# Side chains at the interface: a minibinder for an Alteromonadaceae solute-binding protein

A tyrosine on one of the target's strands sits at the center of this site, surrounded by side chains from the binder's first helix and first two strands. The target is a solute-binding protein family 3/N-terminal domain-containing protein from Alteromonadaceae, possibly a single domain of it, and its partner is an 84-residue minibinder.

Target sequence: MIIWHLFCQRAFAIVLDSAQTSQLAPSSYEVKIVESSELDYASHAYYSALLRLALSKTDDSTKPTYLVESRSNLVQERVLRQLNRERGIDVFWTVTSKLREQQAIPVRVPLLNGIMGYRVSLIRQSTLREFNNARSAPDLKRFVAGQGHDWPDFQILEHNGFTTLGTSNYDIIIELLKAGRIDYFPRAVHEAVIEAESLSDPNIIIEPSVLLYYPSYVFFFVSQSKPELAQRIEQGLNIARKDGSFAALFDEYINFKDIEKALNLSERTVLKLDNPHLSEATLDATASEALYLEVLN

Starting binder: SREEDIRQIIANLHKHTKDLPLGEVRRIQFRDRRIILDFLRDKKRTGGVKYVNLRIYDFRTGKLLFEQDFRAEDIGKRRRLTPI

Predicted complex (target, then binder):
């Protein structure tokens, strides 16, 4: 009788007893990040997974950490303003610059191992021969690059003396490339192969001979009101670099070994460009970074 | 483990639903889990009882690992949750 009554309440309470045995539930840390969109789902998955990895390295097992996604319709510059608001985002990830480092606390550990600055170009198949003869910066300056007019890459190319046509978005840049209004469209190496395949246009190819390089780093940025969170993330990333889990996560999401092979990166002529937007603190923090291509080889 | 993760998510459900408006969805990441919380009211099915639908997915594969409805009035109480 007591077992029957207890069993009916225990069947109900067995589901709730699991919750009830957690009624002494530990406090938890909540870290607010941006919600993913359809356009950035893959990159959001990597950066949020890396953030969880870093936080887990310094986790207090009695206070688990949750990432809470906050709705945002923001472009990158506007998200940095959200970092300092009372109910805003706690952590964001973006390409660093002097200005952005004044708006939030940068965690100066490169999230993409420096490959953001490695660029290959989409070109028309019909211009392949001309590009094969353009192996120097002066040679390449005879051609017109396409970029988004508000992208950092536009300003970097112009600073280095390249002729650049700026426009509003990726799709328009592709249309200009097809129409011959631009000659090449530099893309980050971790994006280029997928983009070329998605276009499904045999007249648009990846230029096979040149690799543009300028130092460019994606960092986590933390609200200025939360310096302890910034320190925790930095510590976690450093642990993850030392124990190999950072590299494992990067390879899993980015699979750079396949990219290096597909693009033949080690055999390309490297044209090194200046990035005037890096702070001295970032230059100092990244001075000992080996070129990623040297590590692969 | 999967079961331990589910228990910890349920144990913290009151924190994740505290300011969730009716008809809103909240997205949370915990370890290798993606968590969807949906604050619902269905007058035809539940007589107007408000509830939170909890879905837990494997972050990597997108596979649904756990789904449960909880009465909204029970969330935040320390002792028990009543499933619907």
């Amino acid at each position: 009788m007591i077992i029957w009554h207890l069993f009916c309440q225990r069947a109900f309470a067995i589901v709730l007893d699991s919750a009830q045995t957690s009624q002494l539930a530990p406090s938890s840390y909540e870290v607010k990040i941006v919600e993913s969109s359809e356009l950035d789902y893959a990159s959001h998955a990597y950066y949020s997974a890396l953030l969880r990895l870093a936080l887990s390295k310094t986790d207090d097992s009695t206070k688990p950490t949750y990432l809470v996604e906050s709705r945002s319709n923001l472009v990158q510059e506007r998200v940095l303003r959200q970092l300092n608001r009372e109910r805003g985002i706690d952590v964001f990830w973006t390409v660093t610059s002097k200005l952005r480092e004044q708006q939030a606390i940068p965690v100066r550990v490169p999230l993409l191992n420096g490959i953001m600055g490695y660029r290959v170009s989409l070109i028309r198949q019909s211009t392949l021969r001309e590009f094969n003869n353009a192996r120097s910066a002066p040679d390449l300056k005879r051609f017109v690059a396409g970029q988004g007019h508000d992208w950092p890459d536009f300003q970097i190319l112009e600073h280095n003396g390249f002729t650049t046509l700026g426009t509003s978005n990726y799709d328009i840049i592709i249309e200009l490339l097809k129409a011959g209004r631009i000659d090449y469209f530099p893309r980050a190496v971790h994006e280029a192969v997928i983009e070329a395949e998605s276009l499904s246009d045999p007249n648009i190819i990846i230029e096979p001979s040149v690799l543009l390089y300028y130092p460019s780093y994606v960092f986590f940025f933390v609200s200025q009101s939360k310096p302890e969170l910034a320190q925790r993330i930095e510590q976690g990333l450093n642990i993850a670099r030392k124990d190999g889990s950072f590299a494992a996560l990067f390879d899993e999401y980015i699979n750079f070994k396949d990219i290096e092979k597909a693009l033949n990166l080690s055999e390309r002529t490297v044209l090194k460009l200046d990035n005037p937007h890096l702070s001295e603190a970032t230059l100092d923090a990244t001075a000992s970074e080996a070129l990623y291509l040297e590590v692969l080889n | 483990s999967r079961e331990e993760d589910i228990r910890q998510i349920i144990a913290n459900l009151h924190k994740h639903t505290k300011d969730l408006p009716l008809g809103e969805v909240r997205r949370i990441q915990f370890r290798d889990r993606r968590i969807i919380l949906d604050f619902l009211r269905d007058k035809k099915r539940t007589g107007g009882v408000k509830y939170v639908n909890l879905r837990i997915y494997d972050f990597r594969t997108g596979k649904l690992l756990f789904e449960q409805d909880f009465r909204a009035e029970d969330i935040g109480k320390r002792r028990r949750l009543t499933p619907i």

That tyrosine is the target's Y66. Beside it, the binder's first strand pairs through its backbone with target L67 and E69, while binder arginines reach target E35, E69 and E252. All structures and outcomes here are computed predictions of the interface, with no experiment behind them. Each mutant is built from the running best and compared with it.

## 1. R27E

What happens when R27E reverses a charge on the binder's first strand?

The mutant ranks far lower. R27 forms a salt bridge with target E35 and lies against target E69, with which it also pairs backbone to backbone. With glutamate there, no reliable binding arrangement is predicted, probably because the new negative charge repels both acids. The starting design remains the running best.

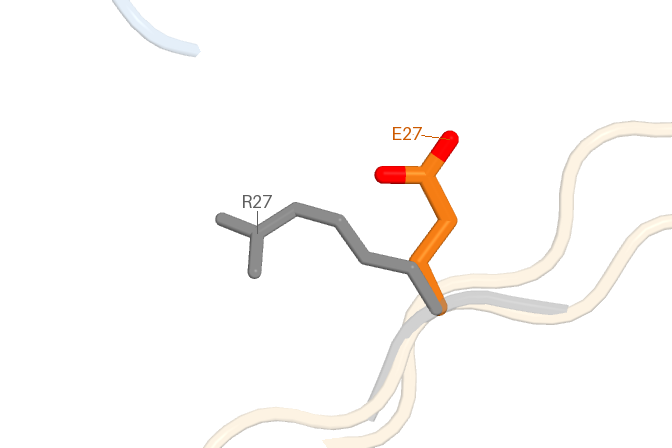
R27E with the old binder overlaid on the new pose, the old side chain gray and the new one orange; target residues, blue when drawn, are too distant to appear. These views use one predicted model apiece and draw its polar contacts as dashes; the discussion ignores those that don't recur across predictions.

## 2. R7Y and R27E

How does R27E fare together with R7Y, in the binder's first helix?

This pair also ranks far lower and is dropped. R7 has no consistent contact with the target, and the double mutant cannot be placed with confidence. R27E was enough to cause such a fall alone, so the result says little about R7Y.

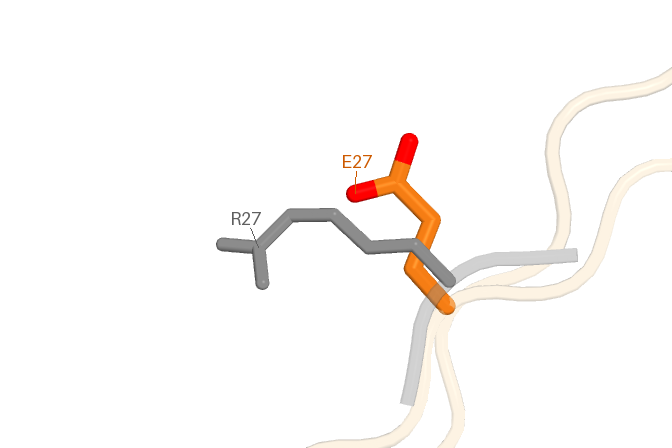
R27E in the double mutant, with the old binder overlaid on the new pose and no target residue near enough to draw.

## 3. Q29Y

What does Q29Y, farther along the binder's first strand, do?

It is predicted to be strongly deleterious. Q29 hydrogen-bonds to target S48, R52 and E69, rests against R52 and L67, and pairs with the backbone of L67. The tyrosine mutant has no dependable docking position. A bulky ring likely cannot fit this space or reproduce the amide's ability to both donate and accept hydrogen bonds. Q29 stays.

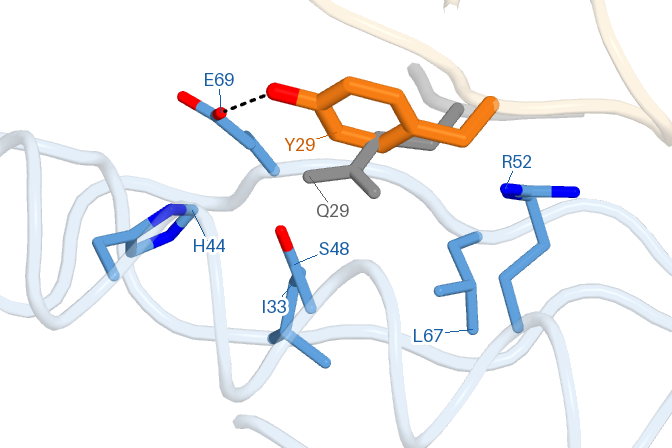
Q29Y with target I33, H44, S48, R52, L67 and E69.

## 4. H16L

How does the design respond to H16L in its first helix?

It ranks higher, and H16L joins the running best. Histidine hydrogen-bonds to target E30 and leans on target Y66; leucine keeps only the tyrosine contact. A nonpolar neighbor for that ring is plausibly worth more here than the hydrogen bond.

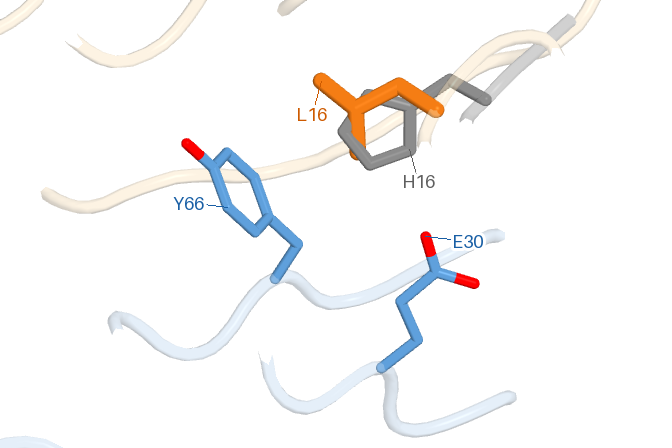
H16L with target E30 and Y66.

## 5. D19G

What follows when D19G removes a side chain from a binder loop?

The mutation is predicted to be neutral and is not kept at this step. Neither aspartate nor glycine holds a steady contact with the target, although the binder's position shifts.

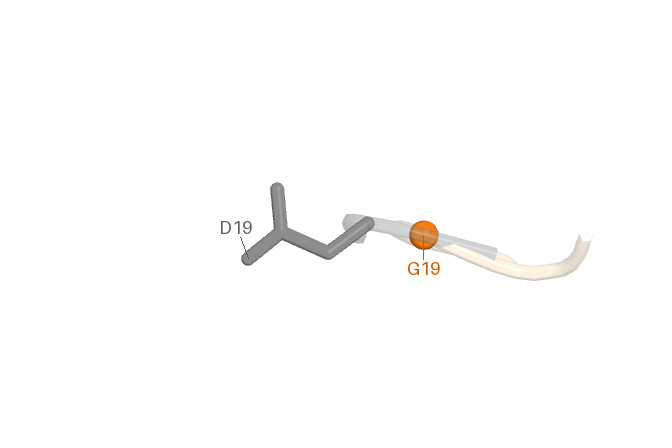
D19G, with no target residue close enough to show.

## 6. F59Q

Where does the binder loop mutation F59Q rank?

It ranks lower, so F59 is retained. Both side chains lie against target R52, though the binder moves in the mutant. An aromatic face may suit arginine's flat, charged group better than an amide does, through stacking or cation–π attraction.

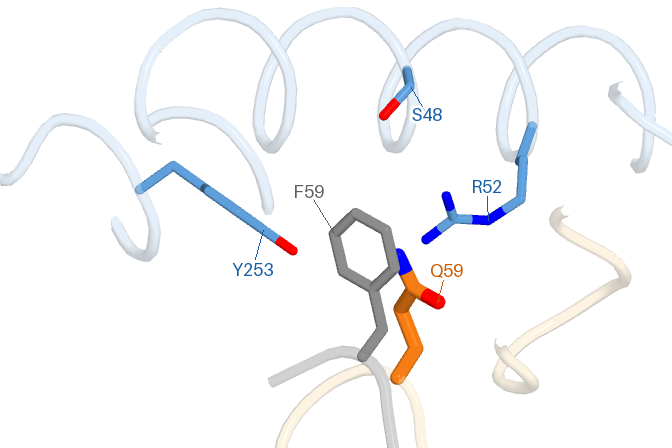
F59Q with target S48, R52 and Y253.

## 7. R34E

What is the effect of R34E, on the binder's second strand?

This mutant ranks far lower and is set aside. R34 makes a salt bridge with target E69, and its replacement leaves the complex without a convincing predicted structure. As at position 27, the likely cause is an attraction turned into repulsion.

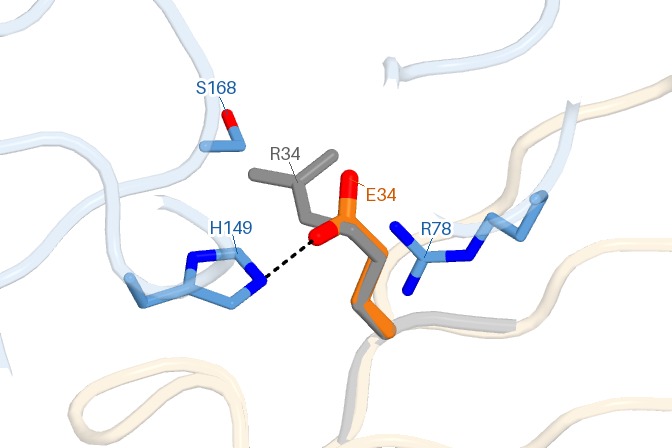
R34E with target R78, H149 and S168, the old binder overlaid on the new pose.

## 8. K15Q

How does K15Q, which removes a charge from the binder's first helix, compare?

It is predicted to be beneficial and is carried forward alongside H16L. Before the mutation, K15 only grazes target S28 and E30, and glutamine does the same. Elsewhere, binder P83 gains a contact with target L16. The local contacts do not explain the improvement.

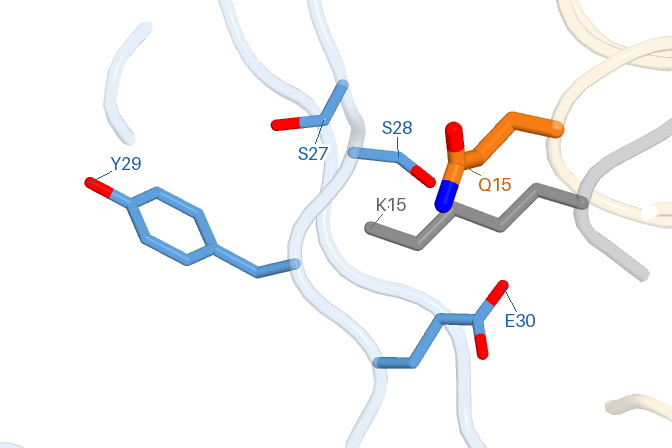
K15Q with target S27, S28, Y29 and E30.

## 9. R60K

What comes of R60K in a binder loop?

The ranking is about the same, and R60 stays. Lysine preserves the salt bridge that arginine makes with target E252, suggesting that either positive side chain can serve here.

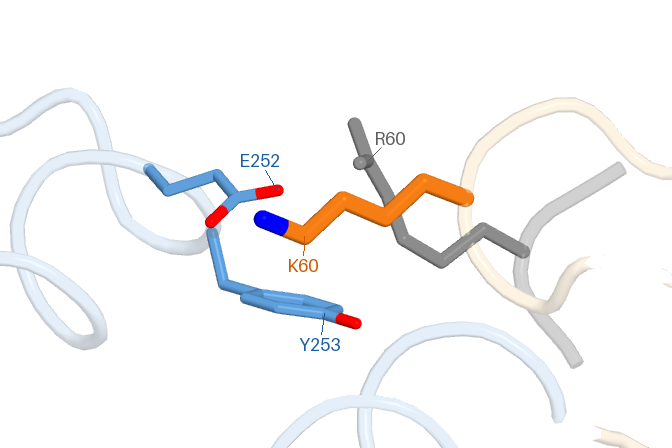
R60K with target E252 and Y253.

## 10. H14P

What happens when H14P puts a proline in the binder's first helix?

The mutant ranks about level with the running best and does not replace it. Neither residue steadily touches the target. The binder shifts, bringing its R78 against target T21 and parting its P83 from target L16. Proline often disturbs helices, but no net cost appears here.

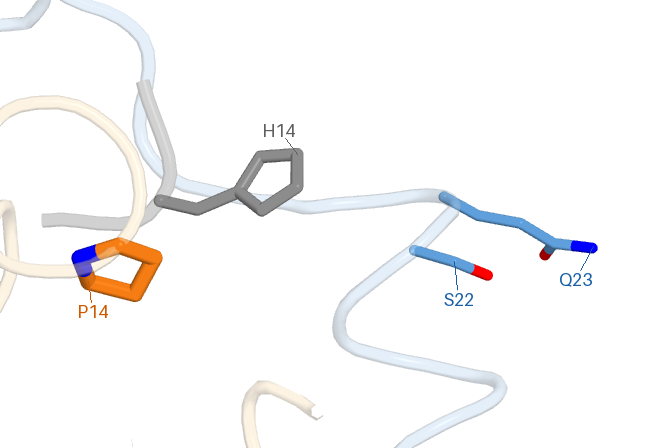
H14P with target S22 and Q23.

## 11. N12T

How does N12T, in the same helix, fare?

It is predicted to be neutral, so N12 remains. Threonine, like asparagine, both hydrogen-bonds to target Y66 and rests against it. As the binder repositions, its Q15 gains hydrogen bonds to target S28 and its F70 meets target F12, while its R27 loses close packing with target E35. These changes may offset one another.

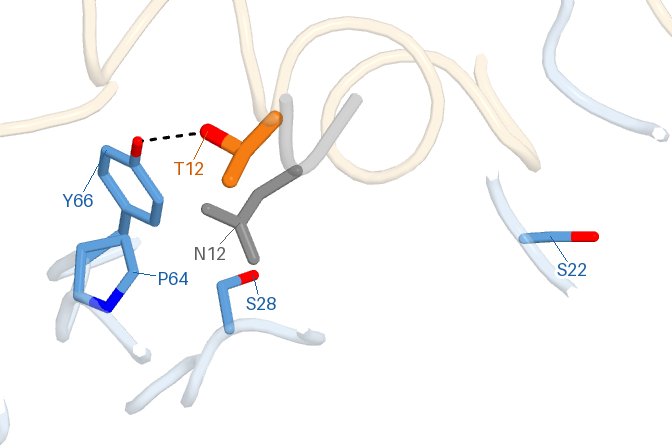
N12T with target S22, S28, P64 and Y66.

## 12. F30T

What does F30T do on the binder's first strand?

The mutation is predicted to be strongly deleterious and is discarded. F30 nestles against target P64 and Y66, whereas the threonine mutant's placement is uncertain. A small, polar side chain probably cannot cover those rings as phenylalanine does.

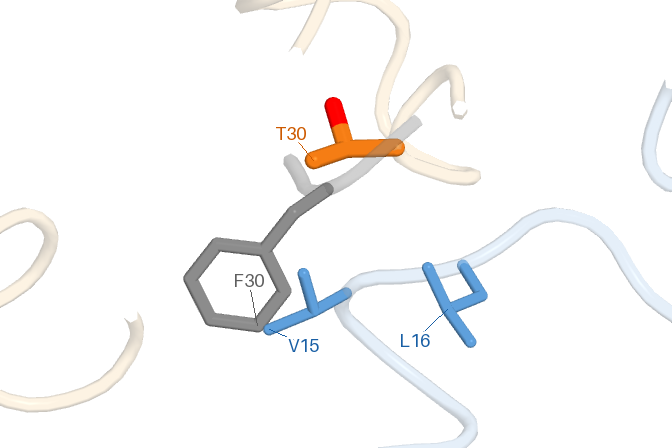
F30T with target V15 and L16, the old binder overlaid on the new pose.

## 13. H14P and D19G

What results from combining H14P in the binder's first helix with D19G in a loop?

The double mutant ranks higher and becomes the running best. Neither position has a consistent target contact before or after. The binder shifts and its P83 loses contact with target L16, which does not explain the gain. Each mutation was neutral separately, although D19G was tested before K15Q was present. Together they may alter the backbone so that the helix sits better, but neither can be credited alone.

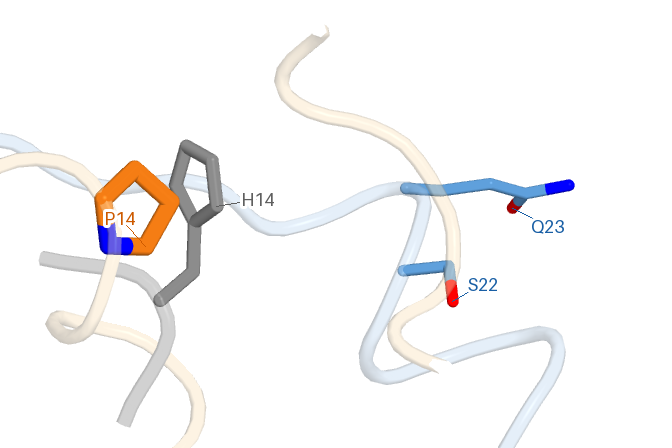
H14P in the double mutant, with target S22 and Q23.

## 14. I28F

Where does I28F, on the binder's first strand, leave the design?

It ranks about the same, and I28 is kept. Both residues press against target Y66 and V68. In the shifted complex, binder N12 hydrogen-bonds to target S28 instead of Y66, and binder F59 reaches target A45. Binder Q8 and R26 lose their contacts with target P64 and V68, respectively. The larger ring seems to be accommodated without net benefit.

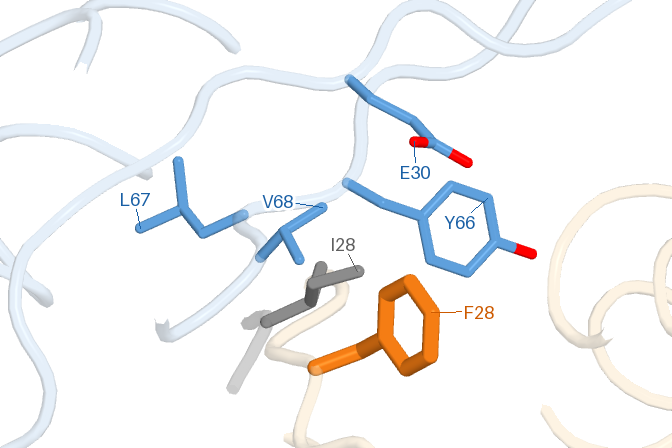
I28F with target E30, Y66, L67 and V68.

## What this target wants from a binder

The best design overall is mutant 13, carrying H14P, K15Q, H16L and D19G. It ranks far higher than the start, and its interface is predicted with confidence.

Final binder: SREEDIRQIIANLPQLTKGLPLGEVRRIQFRDRRIILDFLRDKKRTGGVKYVNLRIYDFRTGKLLFEQDFRAEDIGKRRRLTPI

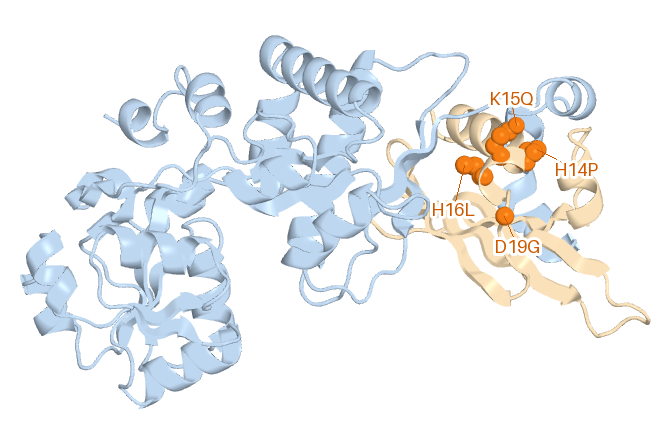
The whole final complex, with the target pale blue, the binder pale orange and side chains that differ from the start as orange spheres.

The predictions favor a binder strand paired with target L67 and E69, together with nonpolar cover for target Y66 from binder L16, I28, F30 and I35. Position 30 does far better with phenylalanine than threonine, while position 28 accepts isoleucine or phenylalanine. At binder position 12, either asparagine or threonine supplies a hydrogen bond to the tyrosine.

On the polar side of the site, they favor glutamine at binder position 29, linking target S48, R52 and E69, and an aromatic ring at position 59 against R52. Positive side chains belong opposite the target's acids: R27 for E35, R34 for E69, and arginine or lysine at position 60 for E252. The binder's Q15 and the pairing of P14 with G19 are also favored, for less clear reasons.

The changes to avoid, according to the predictions, are glutamate at binder position 27 or 34, a bulky ring at 29, and a polar replacement for the phenylalanine at 30 or 59.